Biochemist: The target is a thioredoxin family protein from Bacteroidota, possibly a single domain of it.

Target sequence: MTPETLSELKNNEPAVMLYFHNDVCGVCKVLWPKVEALMRERFPLIKVVRVDANESRELAGQIQMMSIPGLLLYMDGHEYYRGNGMVSMSQMEEQIARPYHLMFDQA

Starting 80-residue minibinder: GLSDEETFDAVADFLRQAGEPILYKHFVANPGLDLNDLDASIALHRKIFAEEDINEYDDDEIKIKAQDFFNLVQQIKAAQ

In silico complex, binder last:
Amino acid sequence: MTPETLSELKNNEPAVMLYFHNDVCGVCKVLWPKVEALMRERFPLIKVVRVDANESRELAGQIQMMSIPGLLLYMDGHEYYRGNGMVSMSQMEEQIARPYHLMFDQA
Amino acid sequence: GLSDEETFDAVADFLRQAGEPILYKHFVANPGLDLNDLDASIALHRKIFAEEDINEYDDDEIKIKAQDFFNLVQQIKAAQ
């Protein structure tokens, strides 16, 4: 993923989460199933994209994603959440729920 | 490589910059951590997860996080 590809993605999708990983990251393998399940079950309208950090070094530098795993949520092209490998699934859910419902729950 | 003191400072700087505030807080509070001992890193991580009430991870998963941290420390120590 390049900075240009991210720019297109976050501007063309109402909400997108990036999950930064690589093949040697043990905690990335542990965290991904937890993140995938939460996003699928609670936030199905957020597009989740897995990003190989080794193939995305220019992007990682520009967005200051210095460690993996890394999580970034963009909504309306703006960053609303940033997380790492020491994240509580319940705390992440609490932080995402309000902006998610504001965006997708119509009166 | 780096001395133990230099390694500690470099790891602290990395944790602060990488946005790991919980790990950073506990790391700098434990300057006597044996950076060359994986079991010491595991013990630190068990303490962090318990104190911060992060309950979604079992002990094997905590050890994976601790191993990744230990590998990072060794990489930083070997740099320059």

Where is the site?

Structural biologist: It spans the target's helical Gly26, Val27, Val30 and Lys34, the stretch from Asn84 to Ser90, and a loop bearing Met66 and Ser67. All structures and effects here are predictions, with no binding measurements behind them. Each mutant is compared with the parent sequence, the best binder design so far.

Biochemist: Take F14W+H45W. What do those binder residues touch?

Structural biologist: Phe14 in helix 1 rests against target Ser67, and His45 in helix 3 grazes target Met86. The mutant is expected to be a weaker binder. It cannot be placed reliably on the target; perhaps two tryptophans are too bulky.

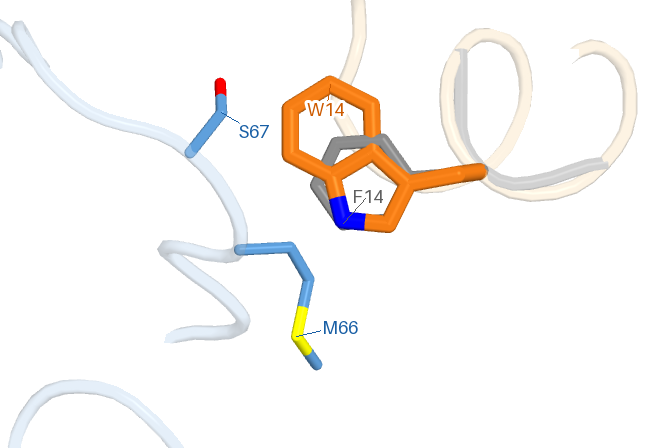
F14W overlaid on the parent's pose near target Met66 and Ser67, with the old side chain gray, the new one orange and target residues blue. Only one of the repeated predictions is pictured each time, with dashes for its possible hydrogen bonds; some don't hold up in repeat predictions, and the text doesn't count them.

Biochemist: And F14Q+E61I?

Structural biologist: Besides Phe14, this changes Glu61 in helix 4, which contacts target Val30 and forms a salt bridge with Lys34. Weaker binding is expected. The pose is uncertain, but isoleucine cannot pair with lysine's charge, which may contribute.

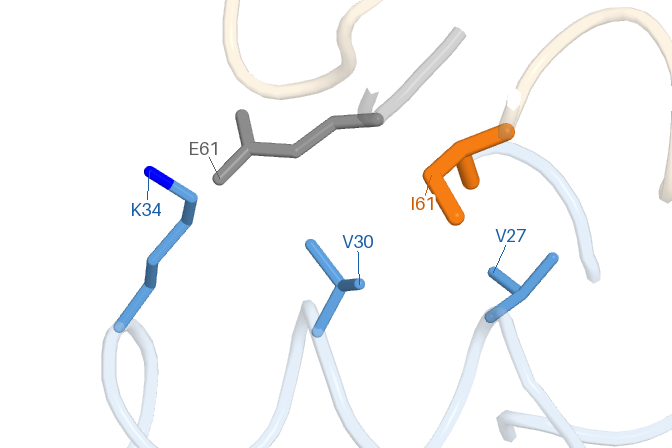
E61I beside target Val27, Val30 and Lys34.

Biochemist: What about I54R+Y57R, in the binder's loop?

Structural biologist: Ile54 lies against target Met86 and Ser88. Tyr57 covers target Val30 and Lys34 and hydrogen-bonds to the Val87 backbone. We expect a weaker binder, with no dependable pose. Arginines probably suit this greasy, lysine-flanked patch poorly.

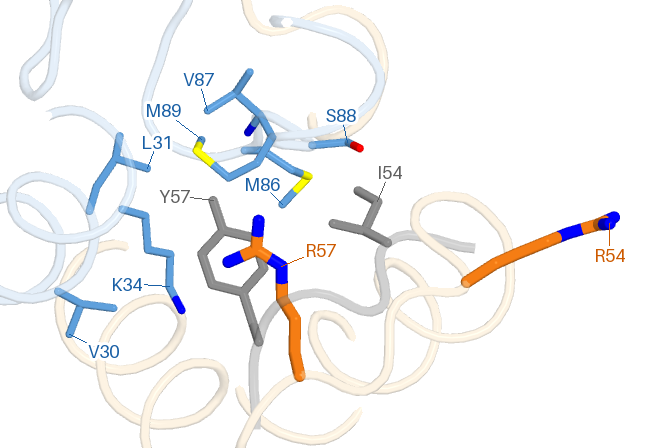
I54R+Y57R overlaid on the parent's pose near target Val30, Lys34, Met86 and Ser88.

Biochemist: How does H45I+D68M fare?

Structural biologist: His45 skims target Met86, while Asp68 hydrogen-bonds to the backbone of target Gly26 and Val27. The prediction is a weaker binder, without a settled position. Aspartate is well suited to backbone amides at the start of a helix, and methionine probably cannot substitute.

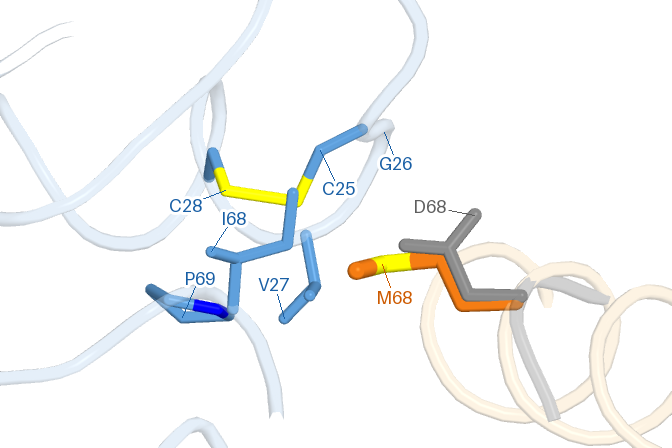
D68M overlaid on the parent's pose near target Cys25, Gly26 and Val27.

Biochemist: What happens with E20K+Y57H?

Structural biologist: Loop residue Glu20 touches target Asn84, and Tyr57 spans target Val30, Lys34 and Val87. This mutant is expected to bind more weakly. Its placement is unclear, though histidine would offer the valines less nonpolar surface.

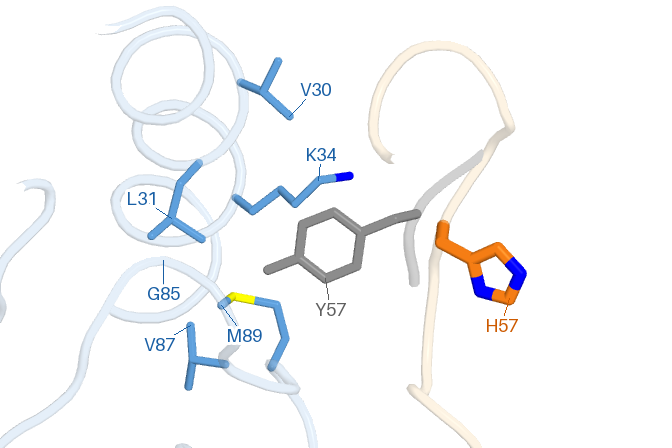
Y57H overlaid on the parent's pose near target Val30, Lys34 and Val87.

Biochemist: And E20N+I64V?

Structural biologist: Glu20 meets target Asn84, and Ile64 in helix 4 sits against target Gly26, Val27 and Val30. Expect a weaker binder. No trustworthy pose emerges, but the shorter valine may leave a gap.

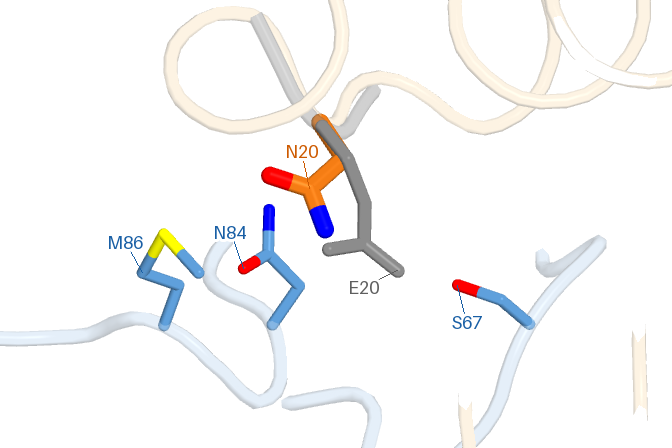
E20N overlaid on the parent's pose near target Ser67, Asn84 and Met86.

Biochemist: What does Q17R+K65F do?

Structural biologist: Gln17 brushes target Met66, and Lys65 in helix 4 lies along target Val27, Gly85 and Met86. This is expected to be a much stronger binder, and it becomes the parent sequence. Arg17 remains marginal, Phe65 contacts Val27 and Met86, and binder Gly19 loses its backbone bond to Asn84. Replacing a charge with a ring between two hydrophobic residues is the likely gain, although neither edit is tested alone.

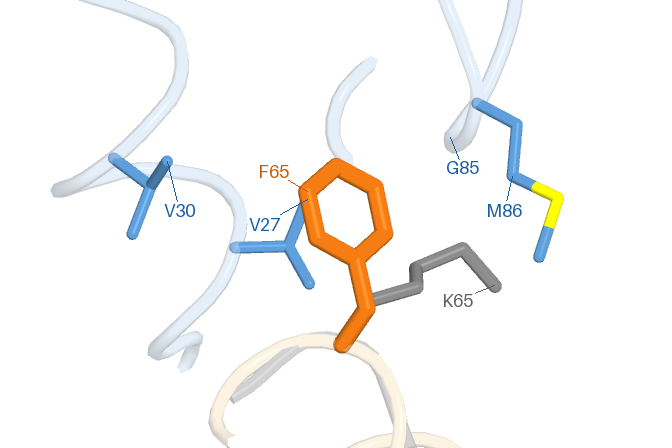
K65F among target Val27, Val30, Gly85 and Met86.

Biochemist: From that parent, A18T+I64L?

Structural biologist: Ala18 touches target Met66, and Ile64 now meets target Gly26 and Val30. The expectation is a weaker binder. Thr18 adds a backbone hydrogen bond to Ser67, but Leu64 makes only glancing contact and binder Asp68 loses Gly26. Isoleucine's particular shape may help seat helix 4.

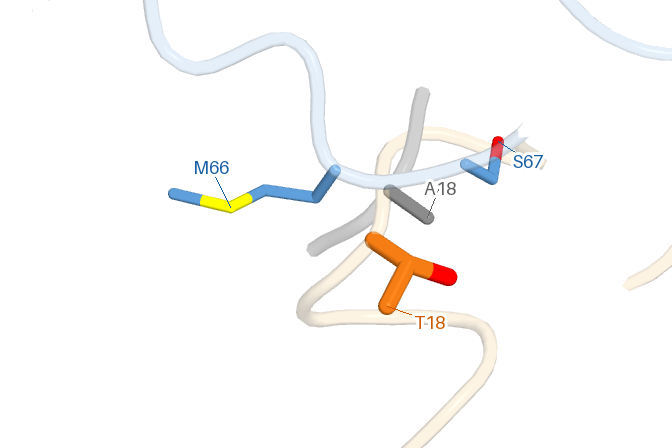
A18T beside target Met66 and Ser67.

Biochemist: How about E56W+Y57F?

Structural biologist: Glu56 contacts target Ser88 and Met89, hydrogen-bonds to Ser90, and bonds through its backbone to Lys34. Tyr57 bonds to the target's Val87 backbone. Predicted binding is about unchanged, so the parent stays. Trp56 spreads over a hydrophobic patch including target Leu31, Val35, Leu38 and Met92, while Phe57 still covers Val30 and Lys34. The added burial may offset the lost bonds to Ser90 and Val87.

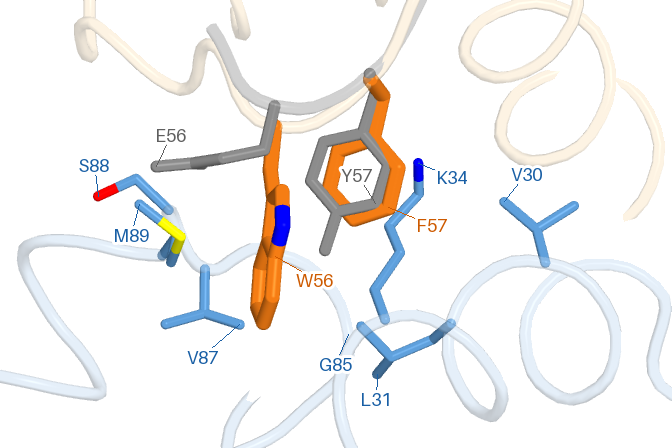
E56W+Y57F near target Val30, Leu31, Lys34, Val87 and Met89.

Biochemist: And E56K+Y57W, at the same positions?

Structural biologist: The starting contacts are the same, including the bonds to target Ser90 and Val87. Here a weaker binder is expected. Trp57 covers target Val30, Leu31 and Lys34, but Lys56 hardly reaches Lys34, a like charge. Those hydrogen bonds go, apparently with too little burial to compensate.

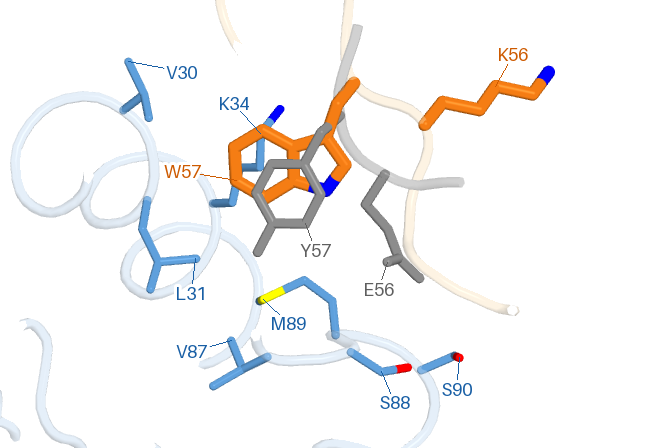
E56K+Y57W near target Val30, Lys34, Val87 and Ser90.

Biochemist: What about E61K+I64L?

Structural biologist: Glu61 pairs with target Lys34, and both it and Ile64 touch target Val30. The mutant is expected to be a much weaker binder, and its pose is unresolved. The earlier Leu64 mutant suffers less, suggesting that turning a salt bridge into repulsion adds to the cost.

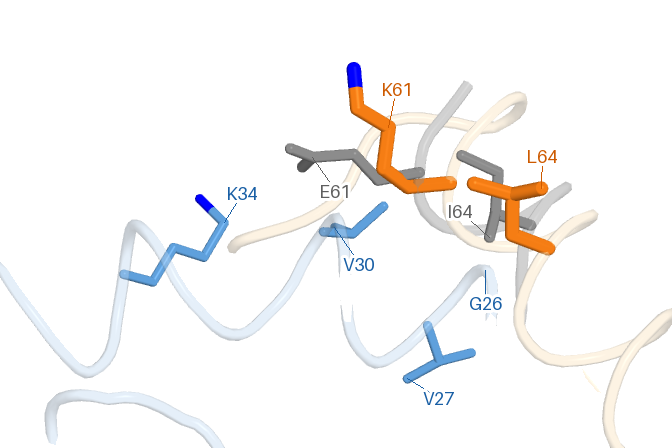
E61K+I64L near target Gly26, Val27, Val30 and Lys34.

Biochemist: And A18V+F65W?

Structural biologist: Ala18 meets target Met66, and Phe65 contacts target Val27 and Met86. Much weaker binding is predicted. Val18 adds Ser67 and Trp65 adds Gly85, but binder Phe14, Glu20 and Tyr57 each lose a contact. The larger side chains may push their neighbours out of position.

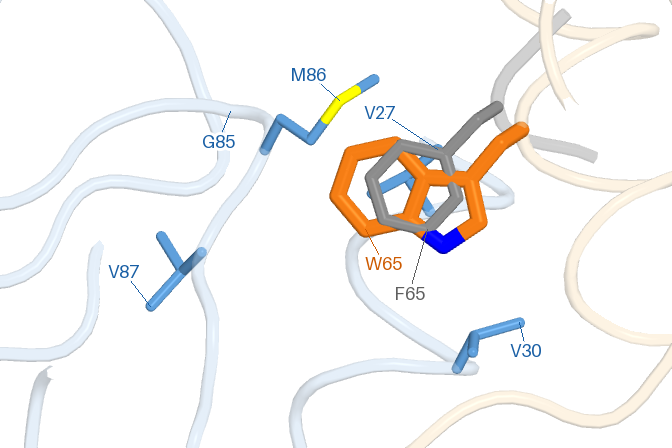
F65W among target Val27, Gly85 and Met86.

Biochemist: How does F49W+E56A come out?

Structural biologist: Phe49 in helix 3 leans on target Met86, and Glu56 engages target Lys34 and Ser88 through Ser90. It is expected to be a weaker binder. Trp49 keeps Met86, but Ala56 retains only the backbone bond to Lys34. Alanine supplies neither side-chain hydrogen bonds nor much burial, a plausible cause.

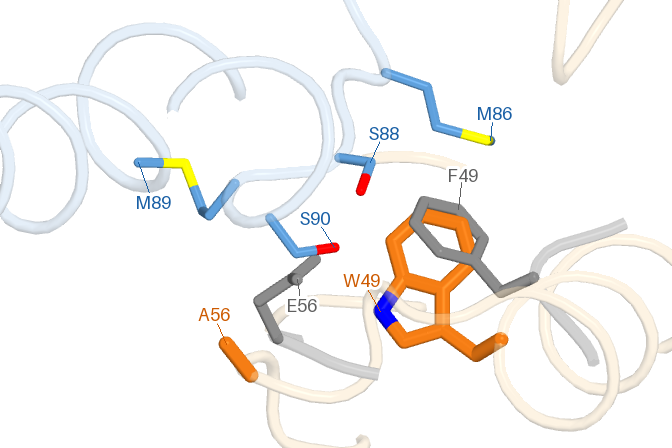
F49W+E56A near target Met86, Ser88, Met89 and Ser90.

Biochemist: What of E20K+F65P?

Structural biologist: In this parent, Glu20 hydrogen-bonds to target Ser67 and touches Asn84, while Phe65 meets target Val27 and Met86. We expect a far weaker binder. Lys20 only skims Ser67. Pro65 keeps both partners, but proline probably distorts helix 4, consistent with binder Asp68 losing Gly26.

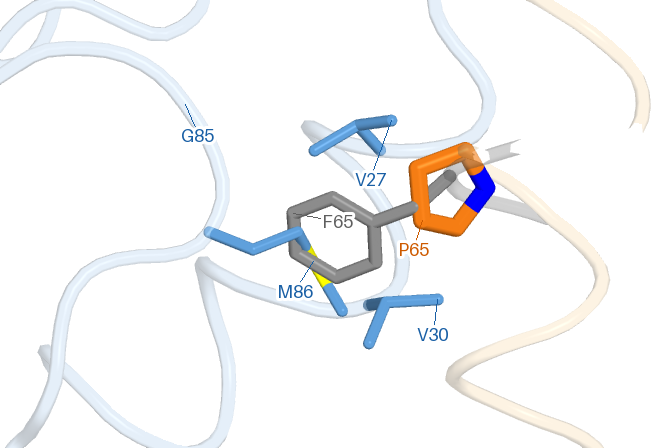
F65P near target Val27, Gly85 and Met86.

Biochemist: And E20L+D53G?

Structural biologist: Glu20 has those contacts with target Ser67 and Asn84, and loop residue Asp53 has no consistent partner. A stronger binder is expected, and both edits enter the parent sequence. Leu20 nestles against Ser67 and Asn84, Gly53 stays clear of the target, and binder Phe14 loses Ser67. Leucine may be easier to bury than a charge, or glycine may relax the loop; their shares cannot be separated.

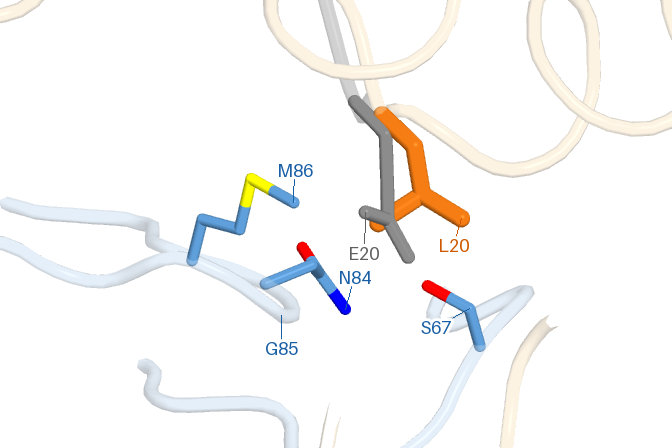
E20L beside target Ser67, Asn84 and Met86.

Biochemist: From there, I54T+E61Y?

Structural biologist: Ile54 rests on target Ser88, and Glu61 contacts target Val30 and Lys34. This is expected to be a much weaker binder. Thr54 is scarcely in contact, and Tyr61 reaches Val27 and Val30 but loses the salt bridge. Binder Leu23 and His45 also leave Met86. The extra nonpolar contact seems not to repay these losses.

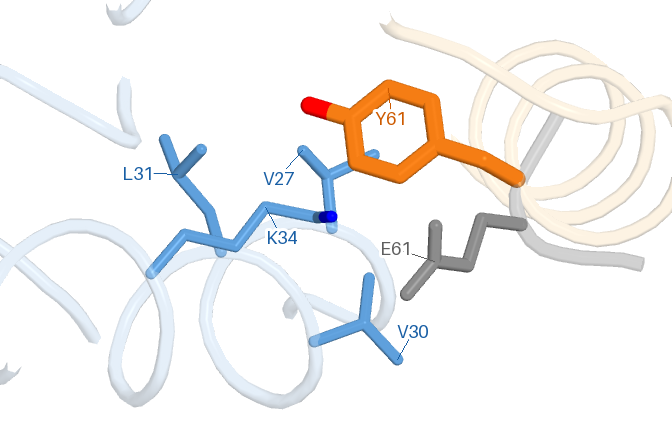
E61Y near target Val27, Val30 and Lys34.

Biochemist: What does L20Q+L23Y give?

Structural biologist: Leu20 touches target Ser67 and Asn84, and Leu23 in helix 2 touches target Met86. The prediction is weaker binding. Gln20 hydrogen-bonds to Ser67 and Tyr23 keeps Met86, but binder Ala18 loses its backbone bond to Ser67 and His45 loses Met86. Polarity at 20 or crowding at 23 could be responsible.

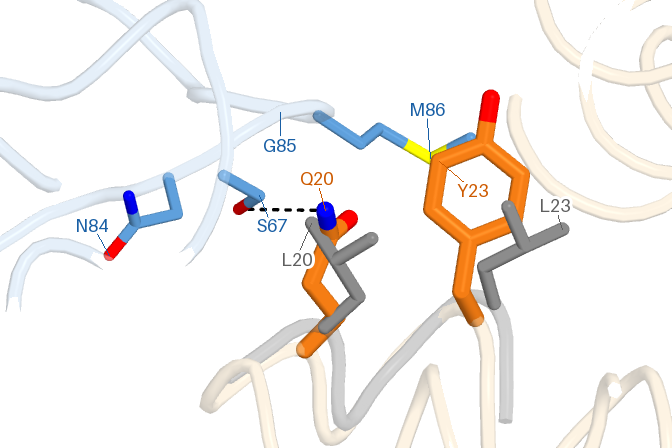
L20Q+L23Y near target Ser67, Asn84 and Met86.

Biochemist: And E56D+F65Q?

Structural biologist: Glu56 bonds to target Lys34 and Ser90, and Phe65 spans target Val27 and Met86. A much weaker binder is expected. The shorter Asp56 keeps Lys34 but bonds to the Met89 backbone instead of Ser90, and Gln65 keeps only Val27. Lost reach and lost hydrophobic cover may both count.

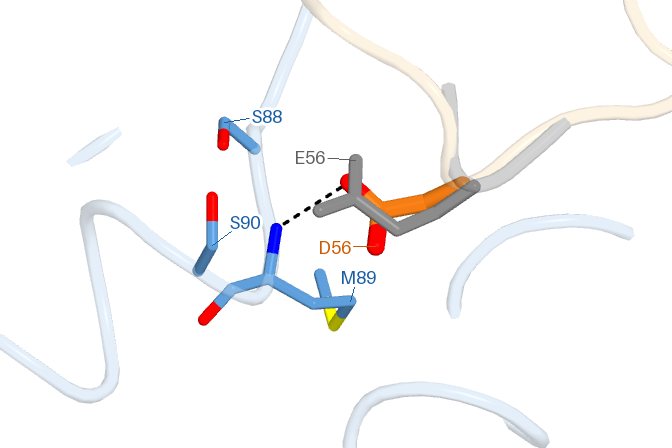
E56D near target Ser88, Met89 and Ser90.

Biochemist: Which design is best overall?

Structural biologist: The one carrying Q17R+E20L+D53G+K65F. It is expected to be a much stronger binder than the start, and its interface is predicted with confidence.

Final sequence: GLSDEETFDAVADFLRRAGLPILYKHFVANPGLDLNDLDASIALHRKIFAEEGINEYDDDEIKIFAQDFFNLVQQIKAAQ

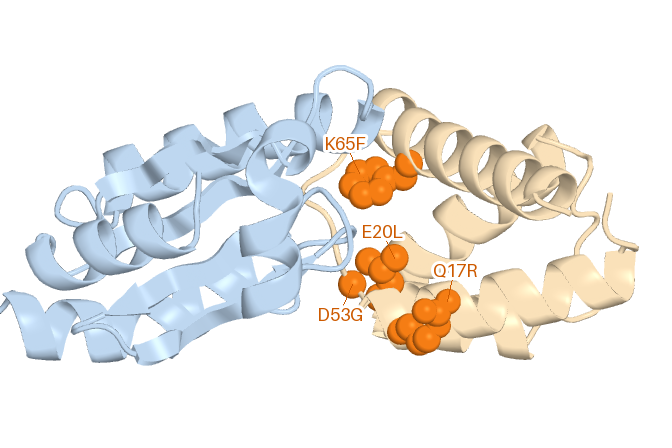
The final complex, with the target pale blue, the binder pale orange and side chains that differ from the start as orange spheres.

Biochemist: So what does this target want from a binder?

Structural biologist: The predictions favor hydrophobic cover for target Met86, from binder Leu23, Ile48, Phe49 and Phe65, with His45 alongside. Phe65 also reaches target Val27, and mutants with lysine, tryptophan, proline or glutamine there all fare worse. Binder Ile64 and an aromatic at 57, tyrosine or possibly phenylalanine, suit target Val30. Leu20 suits target Ser67 and Asn84, and Ile54 suits Ser88.

Around that core, they favor acidic binder residues: Glu61 for target Lys34, Asp68 for the Gly26 and Val27 backbone, and Glu56 for Ser90, though tryptophan at 56 is tolerated alongside Phe57. They argue against positive charge near target Lys34, a short side chain at 56, proline in helix 4, and bulk added merely to gain contacts. Since every mutant carries a pair of edits, each single-position preference remains an inference.